Q: What is the target?

A: A kinesin light chain, or possibly one domain of it, from a leotiomyceta fungus.

Q: Here is the target sequence: METRKKKLGVDHPDTLLSMNNLACTWEEQGKVAEALCLQTECVRRCQHVFKPDHPHFRTILATLEKWEAEHPDVNIALRLENVSLKPGGV

And here is the starting binder, an 89-residue minibinder: SNEFRIEVIARIVAILLNFAKKKILKKMQPVLEKIVEKLEKEKGLSVDAIREILDEYIDELSKFYTKKELKKVKKALKELFKEIKEELQ

Predicted structure:
């Protein structure tokens, strides 16, 4: 399995909640593209920390989905990394 | 592209937050936003430009970490810089 934690070792639930809070703050400030990108990264990391039905993960994912629906013209491309995309990834 | 810049910014913020204790996040937010603003305005987003911006705020940032945590942050940033350099080649 190539779930390299390039992002610094252990993804702790408290860190993920902090990322969600900052993304919410950015969205409130009108920094929509930044908020969407940070929240997308948050969701990606959640996949390695939580089971799919965990309440925190569901809430974080729902927030991303809400923002994507509210801002359909904002494109988020993760060229450095997508879910599991590395040489030899999924 | 603008999407690449935003992804780089999000990755940097994620690295900085990953090692910070939750109780100090509120105090970190102003310095994080200054860093983000500088990265957004940088004309040519290169590893050297990113490093210079982060170095400008390193004294402020270091207050939020132990020495061990700061070393981990710097190591993670170094690895991200390698990814950025490879992507830009």
């Amino acid at each position: 399995m190539e779930t390299r934690k390039k992002k610094l070792g252990v993804d702790h639930p408290d860190t993920l909640l902090s990322m969600n809070n900052l993304a919410c703050t950015w969205e409130e400030q009108g920094k929509v593209a930044e908020a969407l990108c940070l929240q997308t990264e948050c969701v990606r990391r959640c996949q390695h920390v939580f089971k799919p039905d965990h309440p925190h993960f569901r809430t974080i994912l729902a927030t991303l989905e809400k923002w994507e629906a509210e801002h359909p013209d904002v494109n988020i491309a993760l060229r450095l990394e997508n879910v599991s995309l590395k040489p030899g990834g999924v | 592209s603008n999407e690449f810049r935003i992804e780089v910014i999000a990755r940097i913020v994620a690295i900085l937050l990953n090692f910070a204790k939750k109780k100090i996040l509120k105090k970190m937010q102003p310095v994080l936003e200054k860093i983000v603003e500088k990265l957004e305005k940088e004309k040519g987003l290169s590893v050297d430009a990113i490093r210079e911006i982060l170095d400008e705020y390193i004294d402020e940032l270091s207050k939020f970490y132990t020495k061990k945590e700061l070393k981990k942050v710097k190591k993670a940033l170094k690895e991200l810089f390698k990814e950025i350099k490879e992507e830009l080649q």

Where is the site?

A: It is mostly helical. The target offers nonpolar Met19, Leu22, Trp26 and Leu38, polar Thr15 and Ser18, charged Glu34, Glu41 and Arg45, a loop around His12, and a stretch near Glu81. All structures and outcomes here are computed, with no experimental check. Each variant is compared with the reference, the best design so far.

Q: Binder Glu3 grazes target Asn75, and binder Leu25 rests on target Ser18. Which way does predicted binding move with Glu3→Ala and Leu25→Gln?

A: Nowhere; it stays about flat. Ala3 makes a backbone hydrogen bond to target Glu81, and Gln25 hydrogen-bonds to Ser18. The pose shifts and contacts with target Cys37 and Trp26 are lost, so gains and losses may cancel. The start remains the reference.

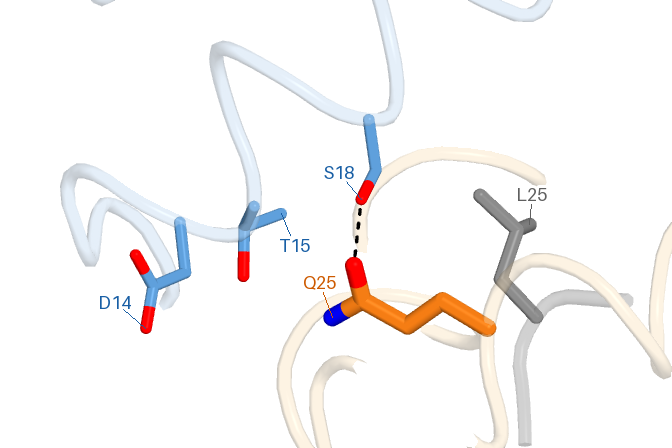
Leu25→Gln near target Asp14, Thr15 and Ser18, with the old side chain gray, the new one orange and target residues blue. These views use one predicted model apiece and draw its polar contacts as dashes; only those that persist from model to model count as bonds in the text.

Q: Binder Ile6 touches target Ala33 and Cys37, while binder Glu33 brushes target Thr25, Trp26 and Gln29. Would Ile6→Leu with Glu33→Thr give a stronger or weaker predicted binder?

A: Stronger, and both swaps are kept. Leu6 lies against Cys37, Thr33 hydrogen-bonds to Trp26, and in a shifted pose binder Glu37 pairs with target Lys31. A short hydroxyl side chain may suit the tryptophan's edge better than a long acid, though either swap could be responsible.

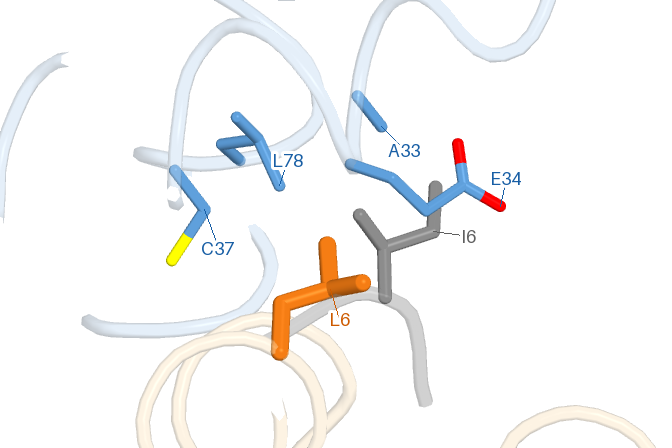
Ile6→Leu with target Ala33, Glu34, Cys37 and Leu78.

Q: Binder Val13 meets target Leu38, and binder Leu32 meets target Leu22. Do Val13→Leu and Leu32→Thr leave predicted affinity intact?

A: No, it drops sharply, and no reliable pose emerges. Leucine may crowd position 13, or the smaller, more polar threonine may cover Leu22 poorly.

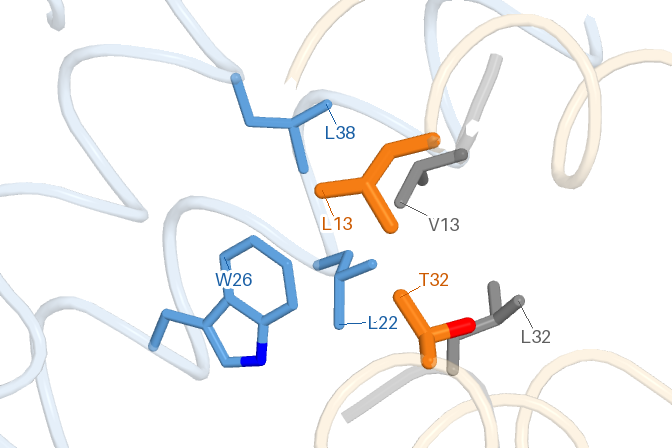
Val13→Leu and Leu32→Thr with target Leu22, Trp26 and Leu38.

Q: Binder Gln29 touches target Leu22 and hydrogen-bonds to target Thr25. Binder Glu40 lies against target Glu34. Where does predicted binding go with Gln29→His and Glu40→Lys?

A: Upward, by a lot, making this the reference. His29 hydrogen-bonds to target Ser18 and rests against Asn21 and Leu22, while Lys40 forms a salt bridge with Glu34. Turning repulsion into attraction plausibly helps, as may a ring that both packs and bonds, but their shares are unknown.

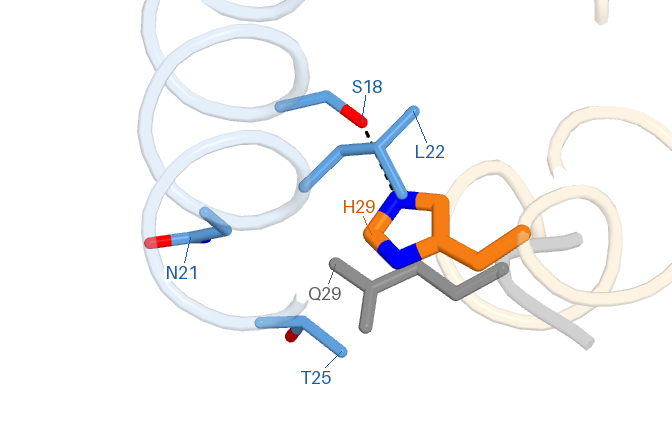
Gln29→His with target Ser18, Asn21, Leu22 and Thr25.

Q: Binder Arg11 touches target Glu41, near the like-charged target Arg45. Binder Ala14 nestles against target Met19 and Arg45. Is the binder predicted to be stronger or weaker with Arg11→Tyr and Ala14→Asp?

A: Much weaker, with no dependable placement. Aspartate may push a charge into a snug spot beside methionine, and tyrosine gives up the positive charge near Glu41. Either could be costly.

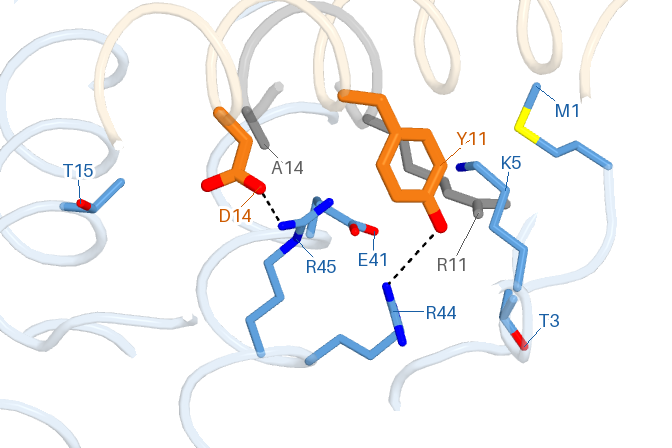
Arg11→Tyr and Ala14→Asp with target Thr15, Glu41, Arg44 and Arg45.

Q: Binder Glu3 now touches target Asn82. Does Glu3→Ala alone preserve the computed affinity?

A: It actually raises it, and the swap is kept. Ala3 contacts target Leu78 and hydrogen-bonds through its backbone to target Glu81. A small, uncharged residue probably lets the helix tip settle beside that acid. Its earlier flat result came with Gln25 and a different reference.

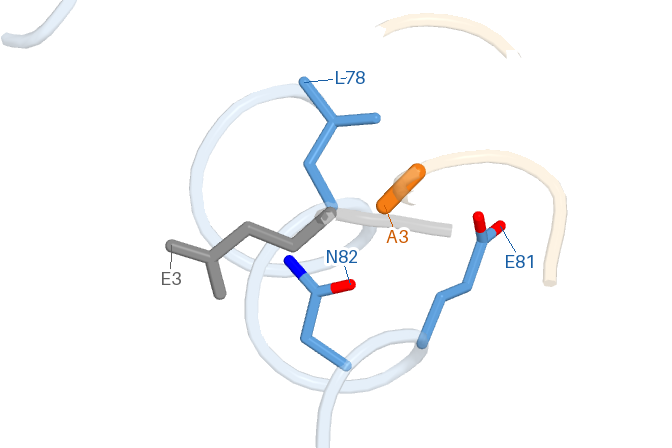
Glu3→Ala with target Leu78, Glu81 and Asn82.

Q: Binder Ser1 hydrogen-bonds to target Glu81's backbone. Binder Asn18 touches target Asp11 and hydrogen-bonds to target Thr15 and the His12 backbone. How does modelled binding move with Ser1→Asn and Asn18→Phe?

A: Downward. Asn1 keeps the bond to Glu81. Phe18 spreads along the target from Leu8 to Asp11 but loses the asparagine's hydrogen bonds, which makes it the likelier cause.

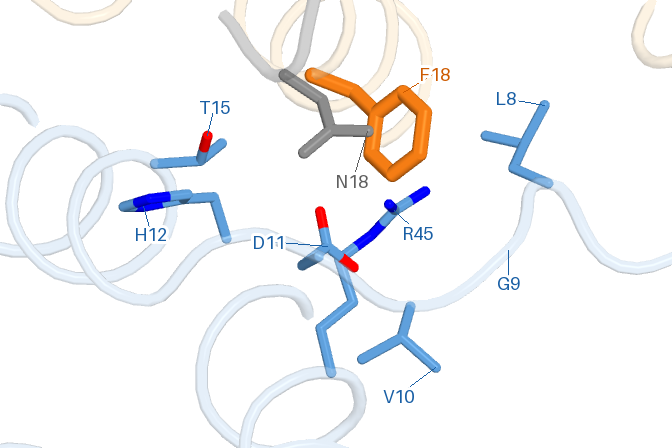
Asn18→Phe with target Leu8, Val10, Asp11, His12 and Thr15.

Q: Binder Ala14 sits against target Met19 and Arg45. Would you expect a stronger or weaker binder from Ala14→Gly?

A: Weaker. Gly14 only skims those residues and target Thr15. The methyl probably fills a useful space, and glycine also tends to loosen helices.

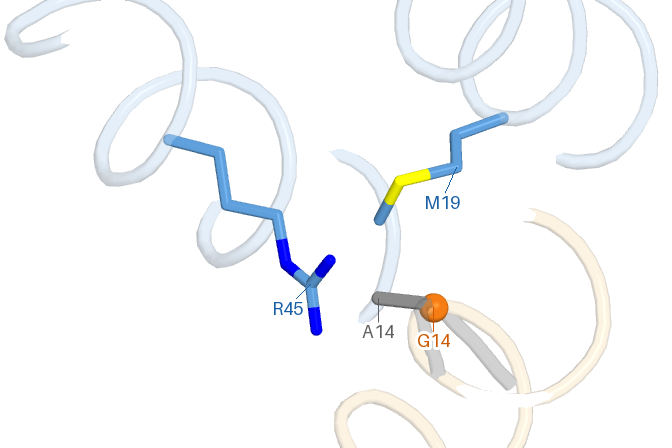
Ala14→Gly with target Met19 and Arg45.

Q: Binder Ala10 lies against target Leu38 and Glu41. Does predicted affinity hold with Ala10→Leu?

A: No, it falls steeply. Leu10 reaches target Trp26, Cys37 and Leu38, but binder Ala3 loses target Leu78 and Glu81, and binder Arg11 loses Glu41. The extra bulk seems to lever the first helix out of place.

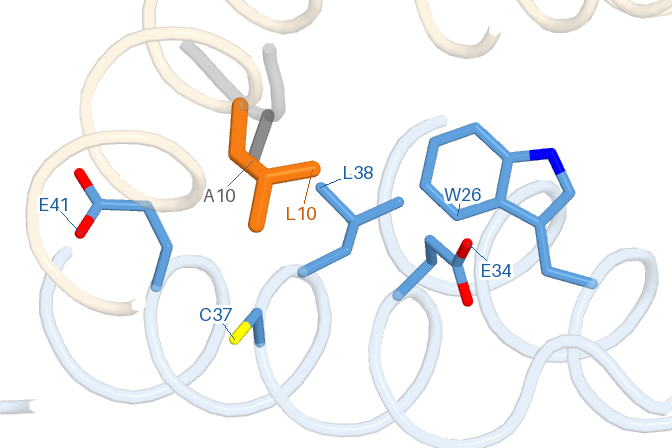
Ala10→Leu with target Trp26, Cys37, Leu38 and Glu41.

Q: Binder Glu37 forms a salt bridge with target Lys31, close to target Glu34. Which direction does computed binding take with Glu37→Asp?

A: It stays about level, so the reference stands. Asp37 has the same attraction and the same repulsion, suggesting that length matters little here.

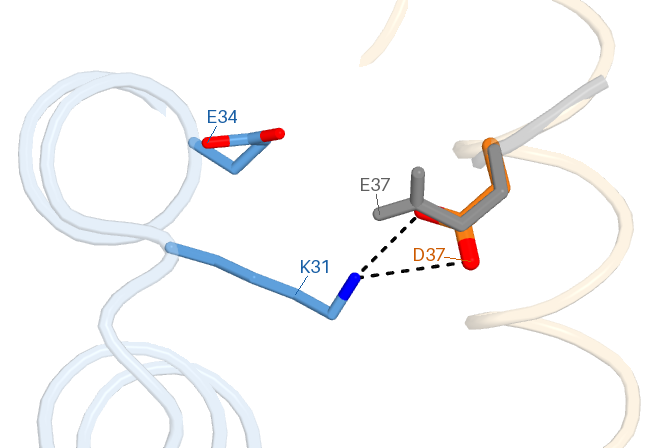
Glu37→Asp with target Lys31 and Glu34.

Q: Binder Ala10 contacts target Leu38 and Glu41, and binder Asn18 bonds to target His12 and Thr15. Stronger or weaker in the prediction with Ala10→Gly and Asn18→Glu?

A: Far weaker. Gly10 hardly reaches its neighbors, and Glu18 trades those hydrogen bonds for a salt bridge with target Arg45. Binder Ala3 also loses its hold. The new charge pair apparently cannot make up for the lost fit.

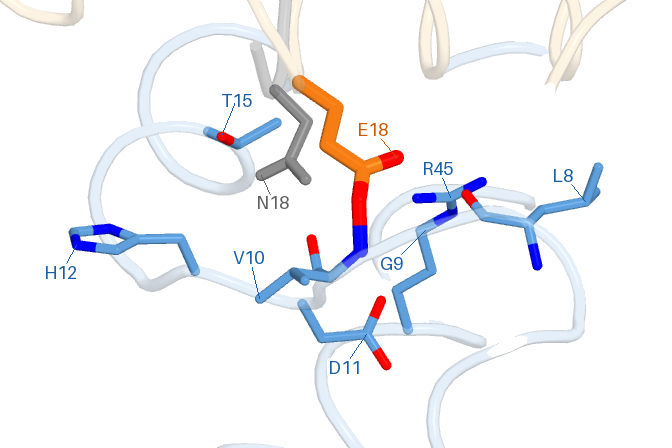
Asn18→Glu with target Val10, Asp11, His12, Thr15 and Arg45.

Q: Binder Ala14 touches target Met19 and Arg45, and binder Leu25 covers target Asp14 and Ser18. Is modelled affinity intact after Ala14→Gly with Leu25→Gln?

A: No, it drops heavily. Gly14 makes only faint contact, Gln25 bonds to Ser18 but leaves Asp14, and binder Ala3 and Asn18 lose backbone-mediated hydrogen bonds. Glycine alone costs less, so Gln25 seems to add harm in this setting.

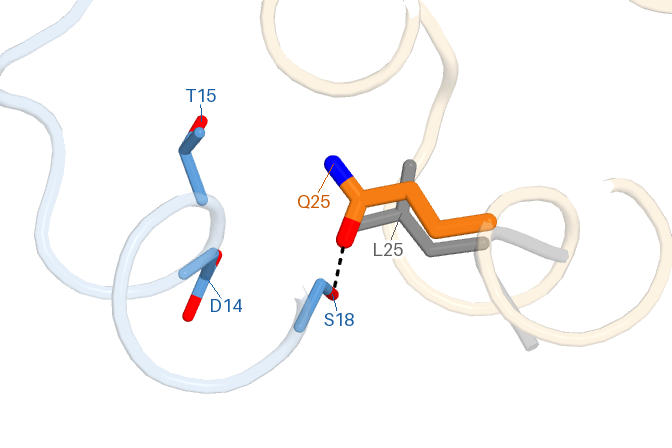
Leu25→Gln with target Asp14, Thr15 and Ser18.

Q: Binder Asn18 holds target His12 and Thr15, while binder Tyr57 has no lasting target contact. Where do Asn18→Glu and Tyr57→Ile send predicted binding?

A: Far downward, without a trustworthy pose. Both Glu18 variants fare badly, perhaps because an acid is unwelcome near target Asp11. Each has a second swap, however, and Ile57 could disturb the binder's own fold.

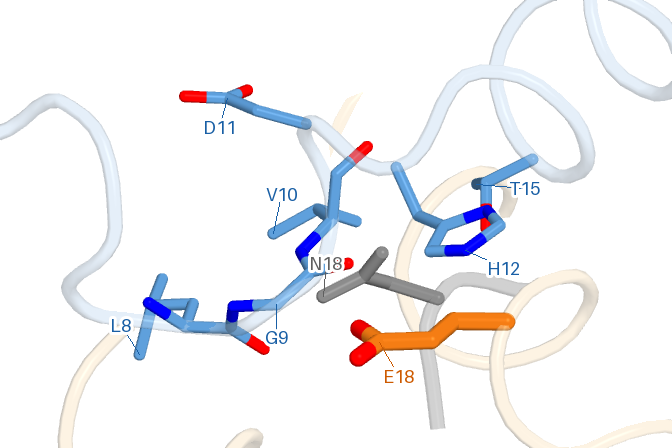
Asn18→Glu with target Asp11, His12 and Thr15.

Q: Binder Ala3 engages target Leu78 and Glu81, and binder Ala14 meets target Met19 and Arg45. Do Ala3→Pro and Ala14→Val make a stronger or weaker predicted binder?

A: Weaker. Pro3 touches Glu81 but loses Leu78 and the hydrogen bond, possibly because proline lacks a backbone NH. Val14 keeps its neighbors, yet binder Ala10, Leu17 and Asn18 each lose a contact, so its bulk may nudge the helix.

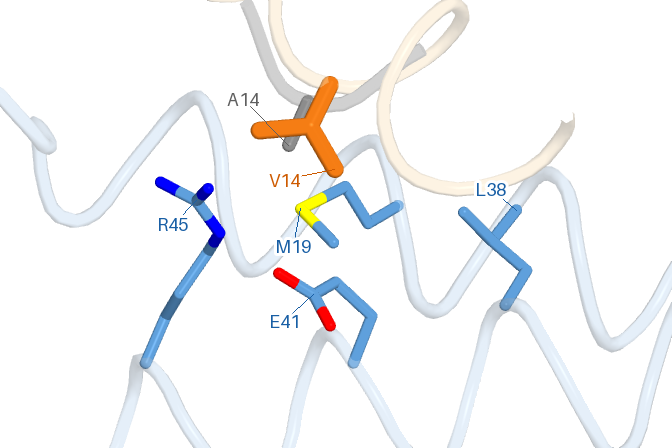
Ala14→Val with target Met19, Leu38, Glu41 and Arg45.

Q: Binder Leu17 lies on target Ser18 and Met19. Binder His29 bonds to that serine and touches target Asn21 and Leu22. Does predicted affinity survive Leu17→Asn with His29→Asn?

A: No, it plunges, and the pose becomes uncertain. Small amides probably cover Met19 and Leu22 poorly, though the two effects cannot be separated.

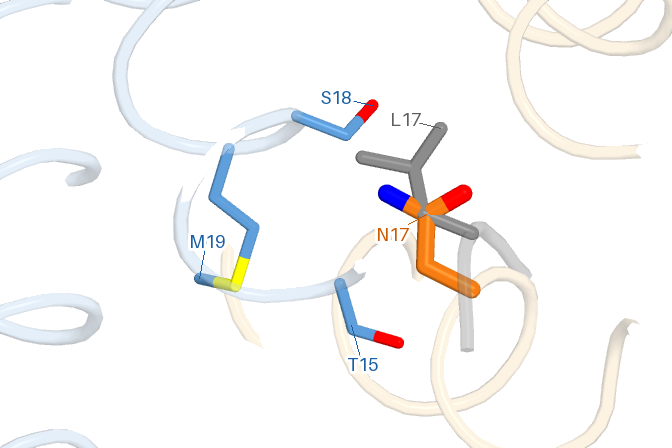
Leu17→Asn with target Thr15, Ser18 and Met19.

Q: Binder Lys41 has no persistent contact with the target. Which way does predicted binding move with Lys41→Glu?

A: Hardly at all, and the reference stands. Binder Glu41 also stays clear of the target, which likely explains why reversing the charge is tolerated.

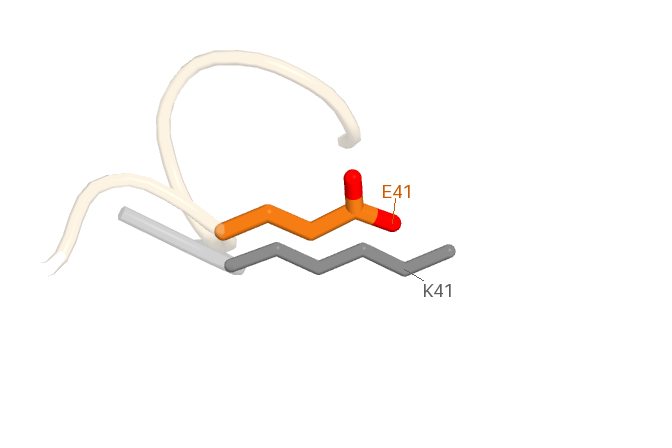
Lys41→Glu, with no target residue near enough to be drawn.

Q: Which design is best overall?

A: The one carrying Glu3→Ala, Ile6→Leu, Gln29→His, Glu33→Thr and Glu40→Lys. It is predicted to bind far better than the start, with a confidently modelled interface.

Its sequence is: SNAFRLEVIARIVAILLNFAKKKILKKMHPVLTKIVEKLKKEKGLSVDAIREILDEYIDELSKFYTKKELKKVKKALKELFKEIKEELQ

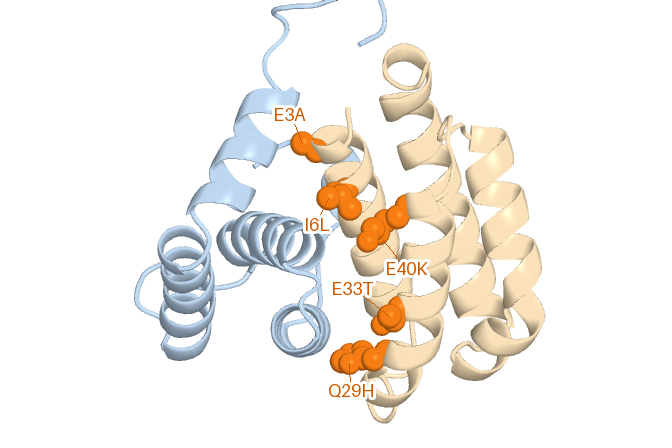
The whole final complex, with the target pale blue, the binder pale orange and side chains that differ from the start as orange spheres.

Q: What does this target want from a binder?

A: The predictions favor a close-fitting first helix, with alanine at binder position 3 by target Leu78 and Glu81, at 10 by Leu38 and Glu41, and at 14 by Met19 and Arg45. They favor nonpolar binder residues Leu6, Val13, Leu17 and Leu32 against target Cys37, Leu38, Met19 and Leu22 respectively, and binder Leu25 over target Asp14 and Ser18.

The favored polar links join binder Asn18 to target His12 and Thr15, binder His29 to target Ser18, binder Thr33 to target Trp26, and binder Lys40 to target Glu34. Either acid serves at binder position 37, opposite target Lys31. Many of these preferences rest on paired swaps, so they are tentative.

The clearest things to avoid in the binder are leucine at 10, glycine at 14 and glutamate at 3. With less certainty, the predictions also disfavor replacing Asn18, shrinking the side chains that cover target Met19 and Leu22, and placing an acid at 14 or 40.